Interviewer: A glycine in mid-helix, with no side chain to cover its backbone, marks this site on an anti-sigma factor antagonist from Coriobacteriales.

The target is: MELAITTHPSAERYLIVVEGEIDISNADKLRNAIDLALEQPTERVELDFSQVPYIDSTGIGVLVGAARRASERERALSITGAQPNVLRVAQLLGVDKDISISAA

The starting minibinder is: SRLRAYEQPFEELISLLIRAYDHDAGPEPVGFVLSRLEEIGKEVKPSDYFRRHPEVRRRLEEFAESEEDEEIREALRELLR

The two are predicted to dock like this:
Amino acid sequence: MELAITTHPSAERYLIVVEGEIDISNADKLRNAIDLALEQPTERVELDFSQVPYIDSTGIGVLVGAARRASERERALSITGAQPNVLRVAQLLGVDKDISISAA
Amino acid sequence: SRLRAYEQPFEELISLLIRAYDHDAGPEPVGFVLSRLEEIGKEVKPSDYFRRHPEVRRRLEEFAESEEDEEIREALRELLR
């Protein structure tokens, strides 16, 4: 099953809508989409995870790496629509200290 | 290259493992990260990475030395071989 990524750039926000399960087979697709967004002039990059039912530690690693690169470029990275299982794993691993994460 | 494609996920998982220990996340999140490191380790040469990053190797050796969970301790030692 392919991970689906749709982007919606705007002046205030670069929105990345993600659909599907995130694991090693598709984690680089997510990493590349975030890095492309960070090349744009917008101040905020938002990941809509409302259609992400599962993320493994590989995917969490992508998010932590992306948050560091966003911080280096003085950009904000946030996640909206996090389902309970994703929110719990992110909180246990301290990802919410680097990325603003809000629930669905 | 496929080898390079797995090196970045491997490095990211190593960083996440260290983060899990720094946050006292406990055996479940640590095991969650370690199981993926074991799978990706089949595609990379962990020994080459640790040779290039002895400071990281030392941190993980310290985690293994103090780790009370036998399965996690053995997984750390296997990763470090």

How do they meet?

Designer: Two binder helices lie across the surface around that residue, target Gly61. All structures and outcomes here come from computation, with no experimental measurement. Each trial makes substitutions in the parent, the best binder so far, and is compared with it.

Interviewer: What happens with Glu12Asp and Ser15Ala, in the binder's first helix?

Designer: Glu12 forms a salt bridge with target Arg31 and rests against Gly61, while Ser15 has no steady contact. The variant ranks lower and has no reliable pose, so the cause is unclear.

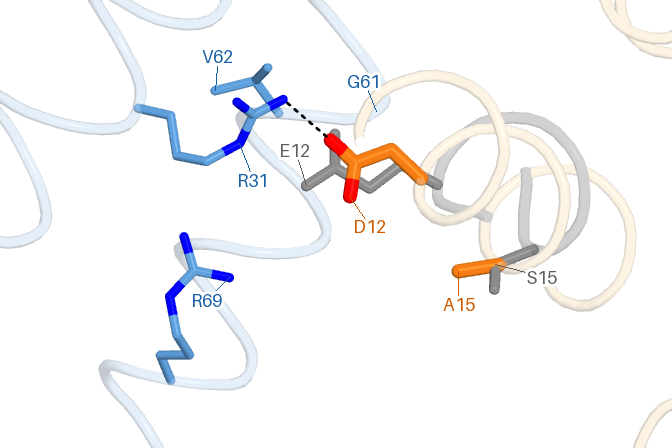
Glu12Asp and Ser15Ala, with old side chains gray, new ones orange, and target Arg31, Gly61, Val62 and Arg69 blue. In every panel, a dashed line is a polar contact in that particular model; only those that persist from model to model count as bonds in the text.

Interviewer: And Glu12Trp, Val33Thr and Ile40Tyr?

Designer: Besides the bridging Glu12, these replace two second-helix residues: Val33, which grazes target Ser57 and Leu93, and Ile40, which touches target Ile24. Computed binding goes down, and placement is uncertain. Tryptophan cannot form the salt bridge and may crowd the target helix.

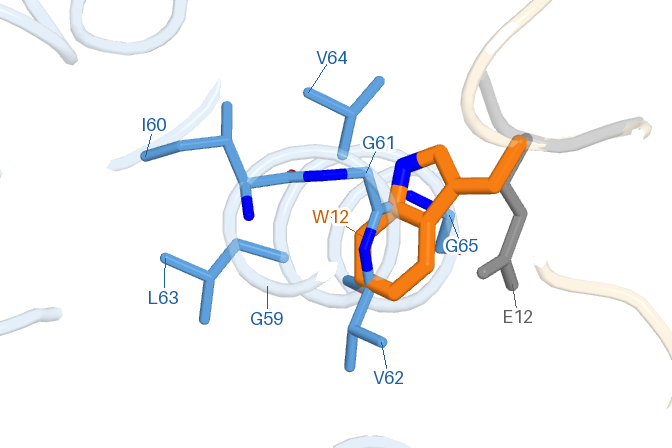
Glu12Trp laid onto the parent's pose, beside target Gly59 through Gly65.

Interviewer: What about Gln8Ser, Leu16Ser and Pro29Trp?

Designer: Gln8 touches target Arg31, Leu16 covers target Ser57, Ile60 and Leu93, and Pro29 meets target Leu92 and Leu93. Predicted affinity is lower, without a dependable pose. Serine may leave a hydrophobic patch uncovered, or tryptophan may not fit.

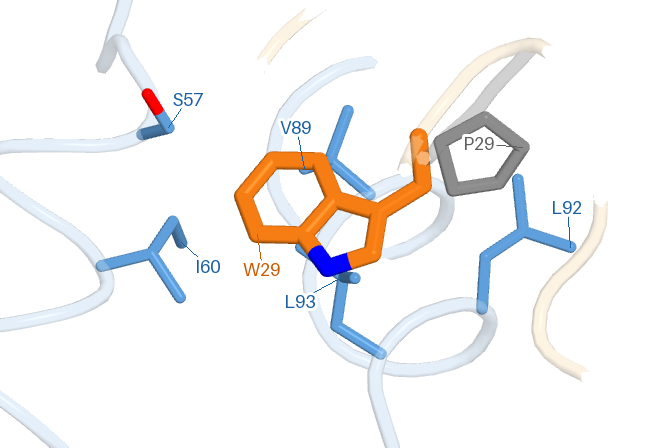
Pro29Trp laid onto the parent's pose, near target Val89, Leu92 and Leu93.

Interviewer: How do Arg19Val, His23Asp and Pro29Ile fare?

Designer: Arg19 pairs with target Asp98 and, like Pro29, touches target Leu93. His23 lies against target Gly94 and Lys97. This trial ranks lower, with no clear placement. Removing a positive charge and adding a negative one near target Asp98 could be unfavorable.

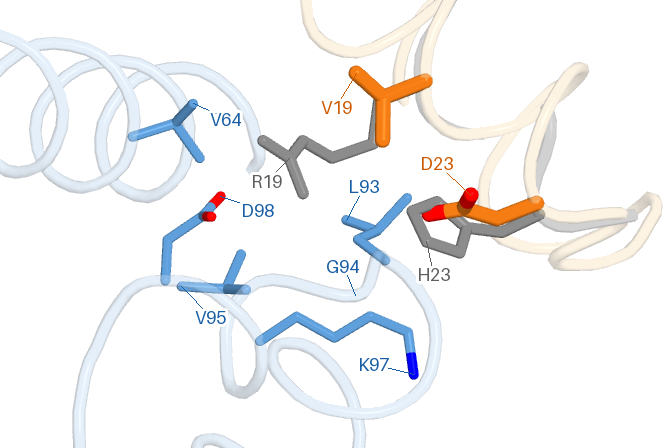
His23Asp and Arg19Val laid onto the parent's pose, near target Gly94, Lys97 and Asp98.

Interviewer: And Arg19Tyr with Phe32Met?

Designer: Arg19 has that salt bridge, and Phe32 contacts target Asp56, Ser57, Val89 and Leu93. Computed binding is about the same, so the parent stays. Tyr19 touches target Val95 and hydrogen-bonds to Asp98 and the Gly94 backbone, while Met32 only brushes target Ser57 and Leu92. Gains and losses may cancel.

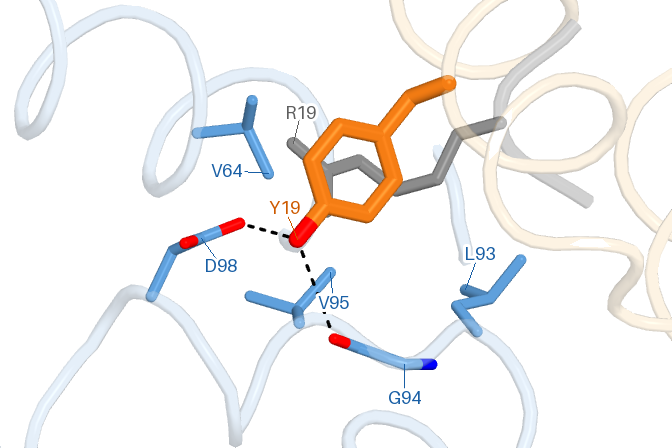
Arg19Tyr with target Gly94, Val95 and Asp98.

Interviewer: What comes of Gln8Phe, Pro9Ile and Leu16Phe?

Designer: Gln8 sits against target Arg31, Pro9 against target Ile24, and Leu16 on the hydrophobic patch. The design ranks lower, and its pose is unresolved. All three side chains grow, so crowding is plausible.

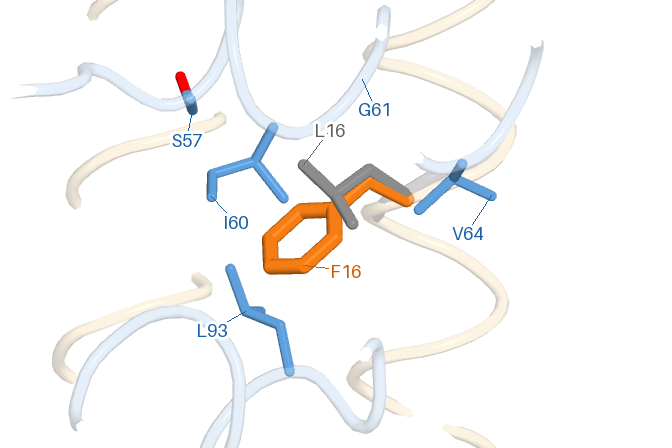
Leu16Phe laid onto the parent's pose, among target Ile60, Gly61, Val64 and Leu93.

Interviewer: And Gln8Asn with Ile40Val?

Designer: These shorten the residues touching target Arg31 and Ile24, respectively. Predicted affinity is lower, and no trustworthy pose emerges. The starting interface may depend on their reach.

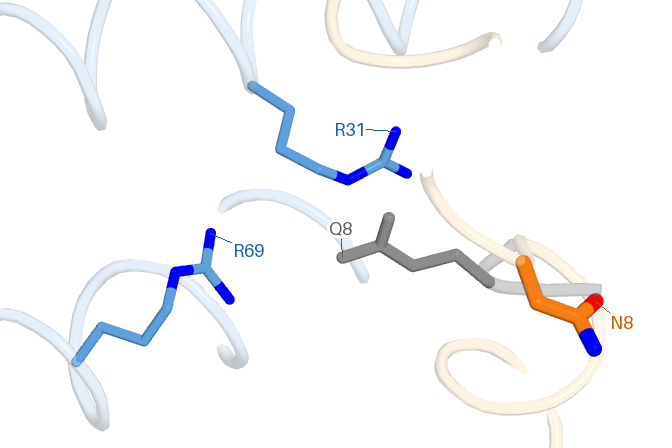
Gln8Asn laid onto the parent's pose, near target Arg31 and Arg69.

Interviewer: What about Tyr6Glu, Glu12Ile and Arg36Glu?

Designer: Tyr6 contacts target Ile24, while Glu12 and Arg36 pair with target Arg31 and Asp56. Computed binding goes down, with placement uncertain. Neither original salt bridge can form, and Glu36 may repel target Asp56.

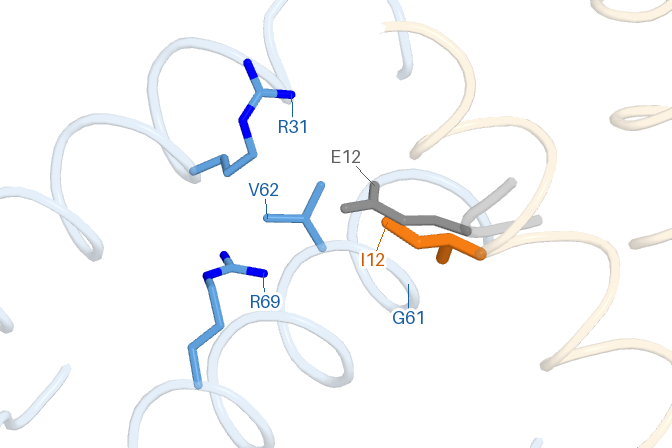
Glu12Ile with target Arg31, Gly61, Val62 and Arg69.

Interviewer: How do Glu11Asp and Arg19Leu fare?

Designer: Glu11 has no steady partner, and Arg19 meets target Leu93 and Asp98. The variant ranks far higher and becomes the parent. Leu19 nestles against target Val64, Gly94, Val95 and Asp98, and binder His23 gains a hydrogen bond to Asp98, though binder Pro9 and Phe32 lose contacts. Leucine probably suits the two valines while histidine satisfies the carboxylate. Asp11 makes no steady contact here, but its contribution cannot be separated.

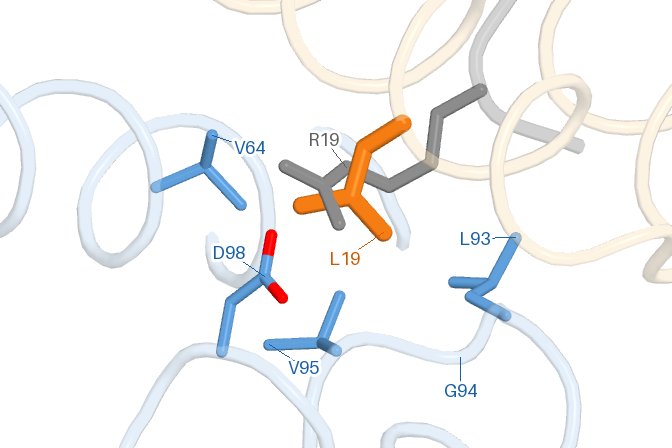
Arg19Leu with target Val64, Gly94, Val95 and Asp98.

Interviewer: And Gln8Asn, Pro9Met and Glu12Asp?

Designer: Gln8 touches target Arg31, which Pro9 now just grazes. Glu12 bridges to that arginine and lies on target Gly61 and Val62. Predicted affinity is far higher, and all three carry forward. Asn8 keeps its contact, Met9 reaches target Ile24 and Thr58, and Asp12 pairs with both target Arg31 and Arg69. The shorter acid may sit better between the arginines. Yet Asn8 and Asp12 each appear in earlier, lower-ranked variants, so the accompanying residues seem to matter.

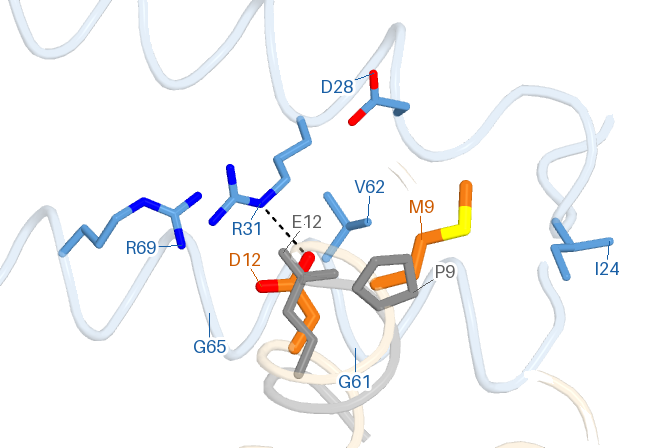
Glu12Asp and Pro9Met with target Ile24, Arg31, Gly61 and Arg69.

Interviewer: What happens with Asn8Tyr and Asp12Glu?

Designer: Asn8 leans on target Arg31, and Asp12 holds both arginines. Computed binding goes down sharply, leaving no reliable pose. A longer acid might spoil the double pairing, and tyrosine might crowd it.

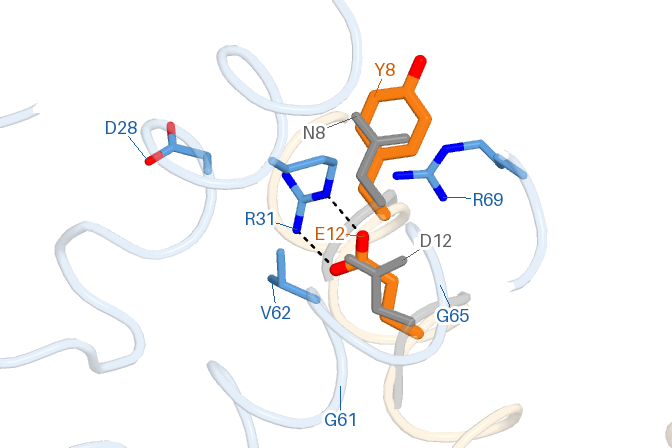
Asp12Glu and Asn8Tyr with target Asp28, Arg31 and Arg69.

Interviewer: And Arg36Gln with Lys42Arg?

Designer: Arg36 has a salt bridge to target Asp56 and a hydrogen bond to target Thr58. Lys42, further along the second helix, has no steady contact. This ranks higher and is the new parent. Gln36 keeps the hydrogen bond and rests on Thr58, binder Leu13 gains contact with target Ser57 and Thr58, and Arg42 stays unengaged. Closer packing may outweigh the lost salt bridge.

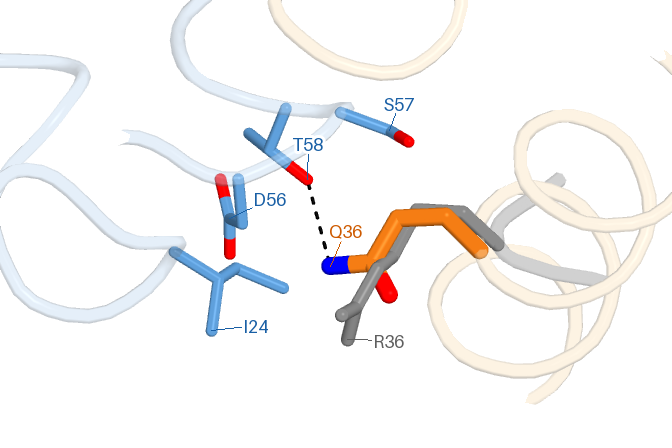
Arg36Gln with target Asp56, Ser57 and Thr58.

Interviewer: What about Leu13Thr and Leu19Tyr?

Designer: Leu13 has those new contacts, and Leu19 sits by target Val64 and Val95. Predicted affinity is far lower. Tyr19 keeps leucine's partners and adds hydrogen bonds, but Thr13 scarcely reaches target Thr58, binder Leu16 loses target Leu93, and binder Asp11 loses the salt bridge it now has with target Arg68. The added bonds apparently cannot repay the loosening elsewhere.

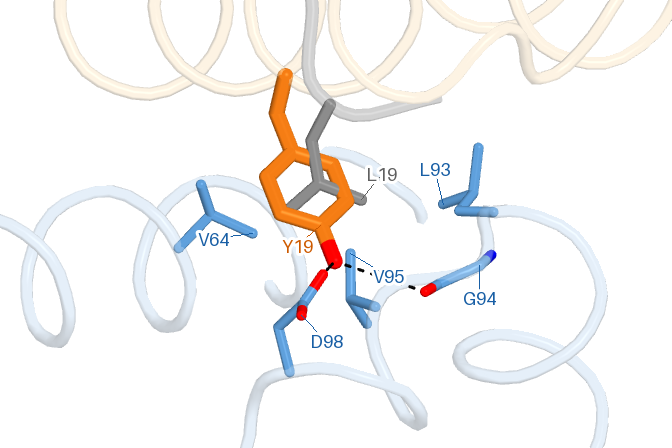
Leu19Tyr with target Val64, Gly94, Val95 and Asp98.

Interviewer: How do Asp11Ser, Leu19Lys and Phe32Asp fare?

Designer: Asp11 pairs with target Arg68, Leu19 covers the valines, and Phe32 now only brushes target Ser57. The variant ranks lower. Ser11 has no steady partner, and Asp32 remains marginal. Lys19 touches target Val95 and bridges to Asp98, but binder His23 loses that acid, and binder Asp12 loses target Arg69. Lysine may compete with the histidine while covering less hydrophobic surface.

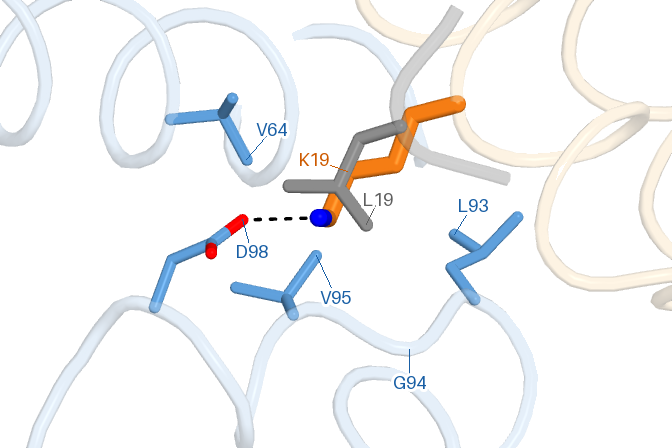
Leu19Lys with target Val64, Val95 and Asp98.

Interviewer: And Asp12Glu with Ile40Arg?

Designer: Asp12 links target Arg31 and Arg69, and Ile40 rests on target Ile24. Computed binding goes down steeply, and the pose is unresolved. The acid's extra length is again a suspect, as is a charge beside the target isoleucine.

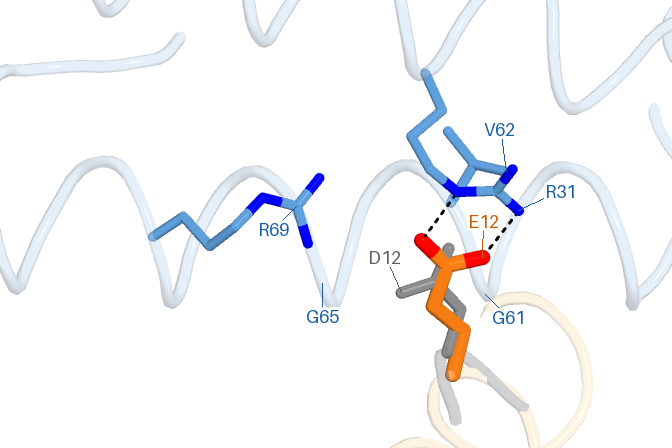
Asp12Glu with target Arg31, Gly61 and Arg69.

Interviewer: What comes of Asp11Glu, Asp12Glu and Leu19Val?

Designer: The aspartates engage target Arg68, Arg31 and Arg69, while Leu19 spans both valines. Predicted affinity is lower. Glu11 has no steady contact, Glu12 bridges only to target Arg31, and Val19 reaches only target Val95. The charges are unchanged, which suggests that side-chain length matters.

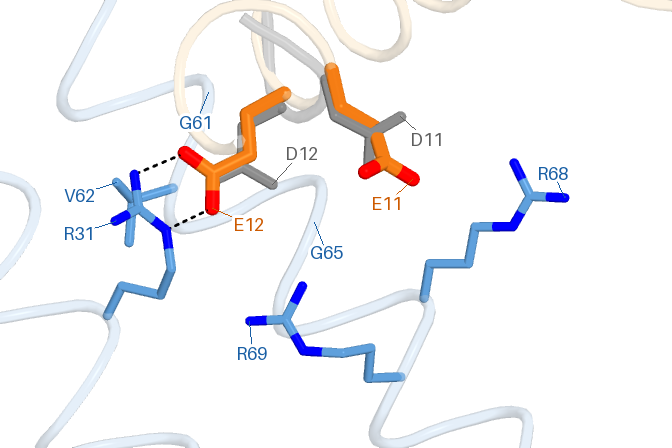
Asp12Glu and Asp11Glu with target Arg31, Arg68 and Arg69.

Interviewer: What about Asp24Gly, Phe32Met and Ile40Val?

Designer: Binder Asp24 is in a loop without steady contact, Phe32 grazes target Ser57, and Ile40 touches target Ile24. Computed binding goes up, making this the parent. Gly24 stays unengaged, Met32 still grazes, and Val40 has only faint contact with target Ile24. The contacts do not explain the gain.

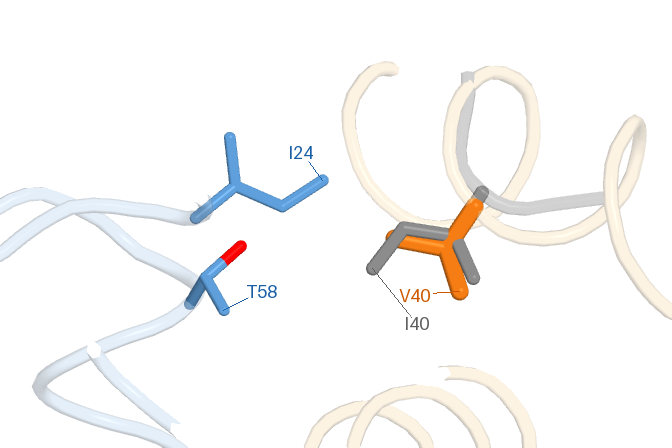
Ile40Val with target Ile24 and Thr58.

Interviewer: And His23Arg, Met32Phe and Glu68Pro?

Designer: His23 touches target Gly94, Lys97 and Asp98, hydrogen-bonding to the last. Met32 skims target Ser57, and binder Glu68, in a loop, has no steady contact. The design ranks lower. Arg23 bridges to target Asp98 but loses Lys97, and binder Leu19 slips off target Gly94. Histidine may fit this edge better, although Phe32 or Pro68 could matter without changing their contacts.

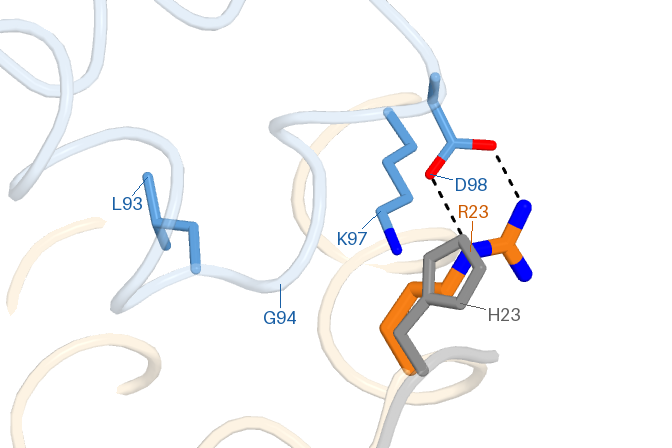
His23Arg with target Gly94, Lys97 and Asp98.

Interviewer: What happens with Asp12Pro, Leu16Glu and Glu39Phe?

Designer: Asp12 holds its two arginines, Leu16 contacts target Ser57, Ile60, Gly61, Val64 and Leu93, and Glu39 brushes target Ile24. Predicted affinity is far lower, with no dependable placement. Proline removes the acid and may distort the helix, while Glu16 would probably bury a charge on hydrophobic surface.

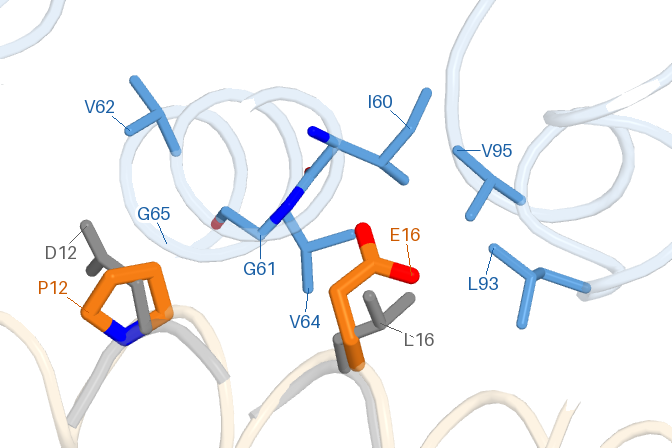
Leu16Glu and Asp12Pro laid onto the parent's pose, near target Ile60, Gly61, Val64 and Leu93.

Interviewer: Which design is best overall?

Designer: The parent formed by Asp24Gly, Phe32Met and Ile40Val, which ranks far higher than the start. It also carries Gln8Asn, Pro9Met, Glu11Asp, Glu12Asp, Arg19Leu, Arg36Gln and Lys42Arg.

Its sequence is: SRLRAYENMFDDLISLLILAYDHGAGPEPVGMVLSQLEEVGREVKPSDYFRRHPEVRRRLEEFAESEEDEEIREALRELLR

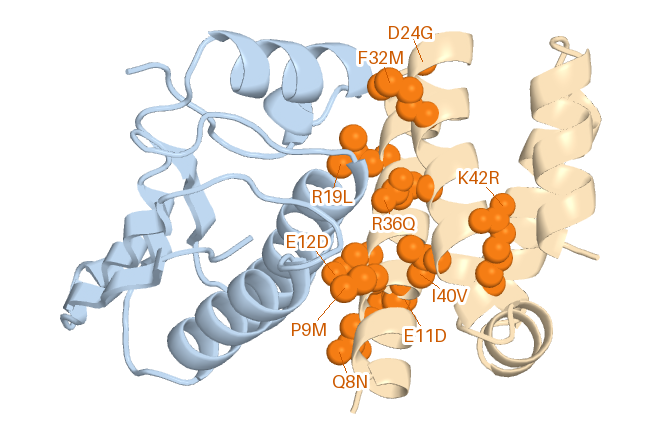
The whole final complex, with the target pale blue, the binder pale orange, and side chains that differ from the start as orange spheres.

Interviewer: What does this target want from a binder?

Designer: The predictions favor an interface carried mainly by the first helix, though no substitution is tested alone. At one end they favor short acids: binder Asp12 between target Arg31 and Arg69, and binder Asp11, with Ser15, at target Arg68. Through the middle they favor moderately sized hydrophobic side chains, with Met9 on target Ile24, Leu13 on target Thr58, Leu16 over target Ile60 and Gly61, and Leu19 against target Val64 and Val95.

At the edges, they favor hydrogen bonds from His23 to target Asp98 and from Gln36 to target Thr58, with Pro29 retained beside target Leu92 and Leu93. They argue against lengthening the acids, changing the size or polarity of Leu16, or replacing Leu19 with something shorter, bulkier or charged. Above all, they caution against giving up close packing to gain a salt bridge or hydrogen bond.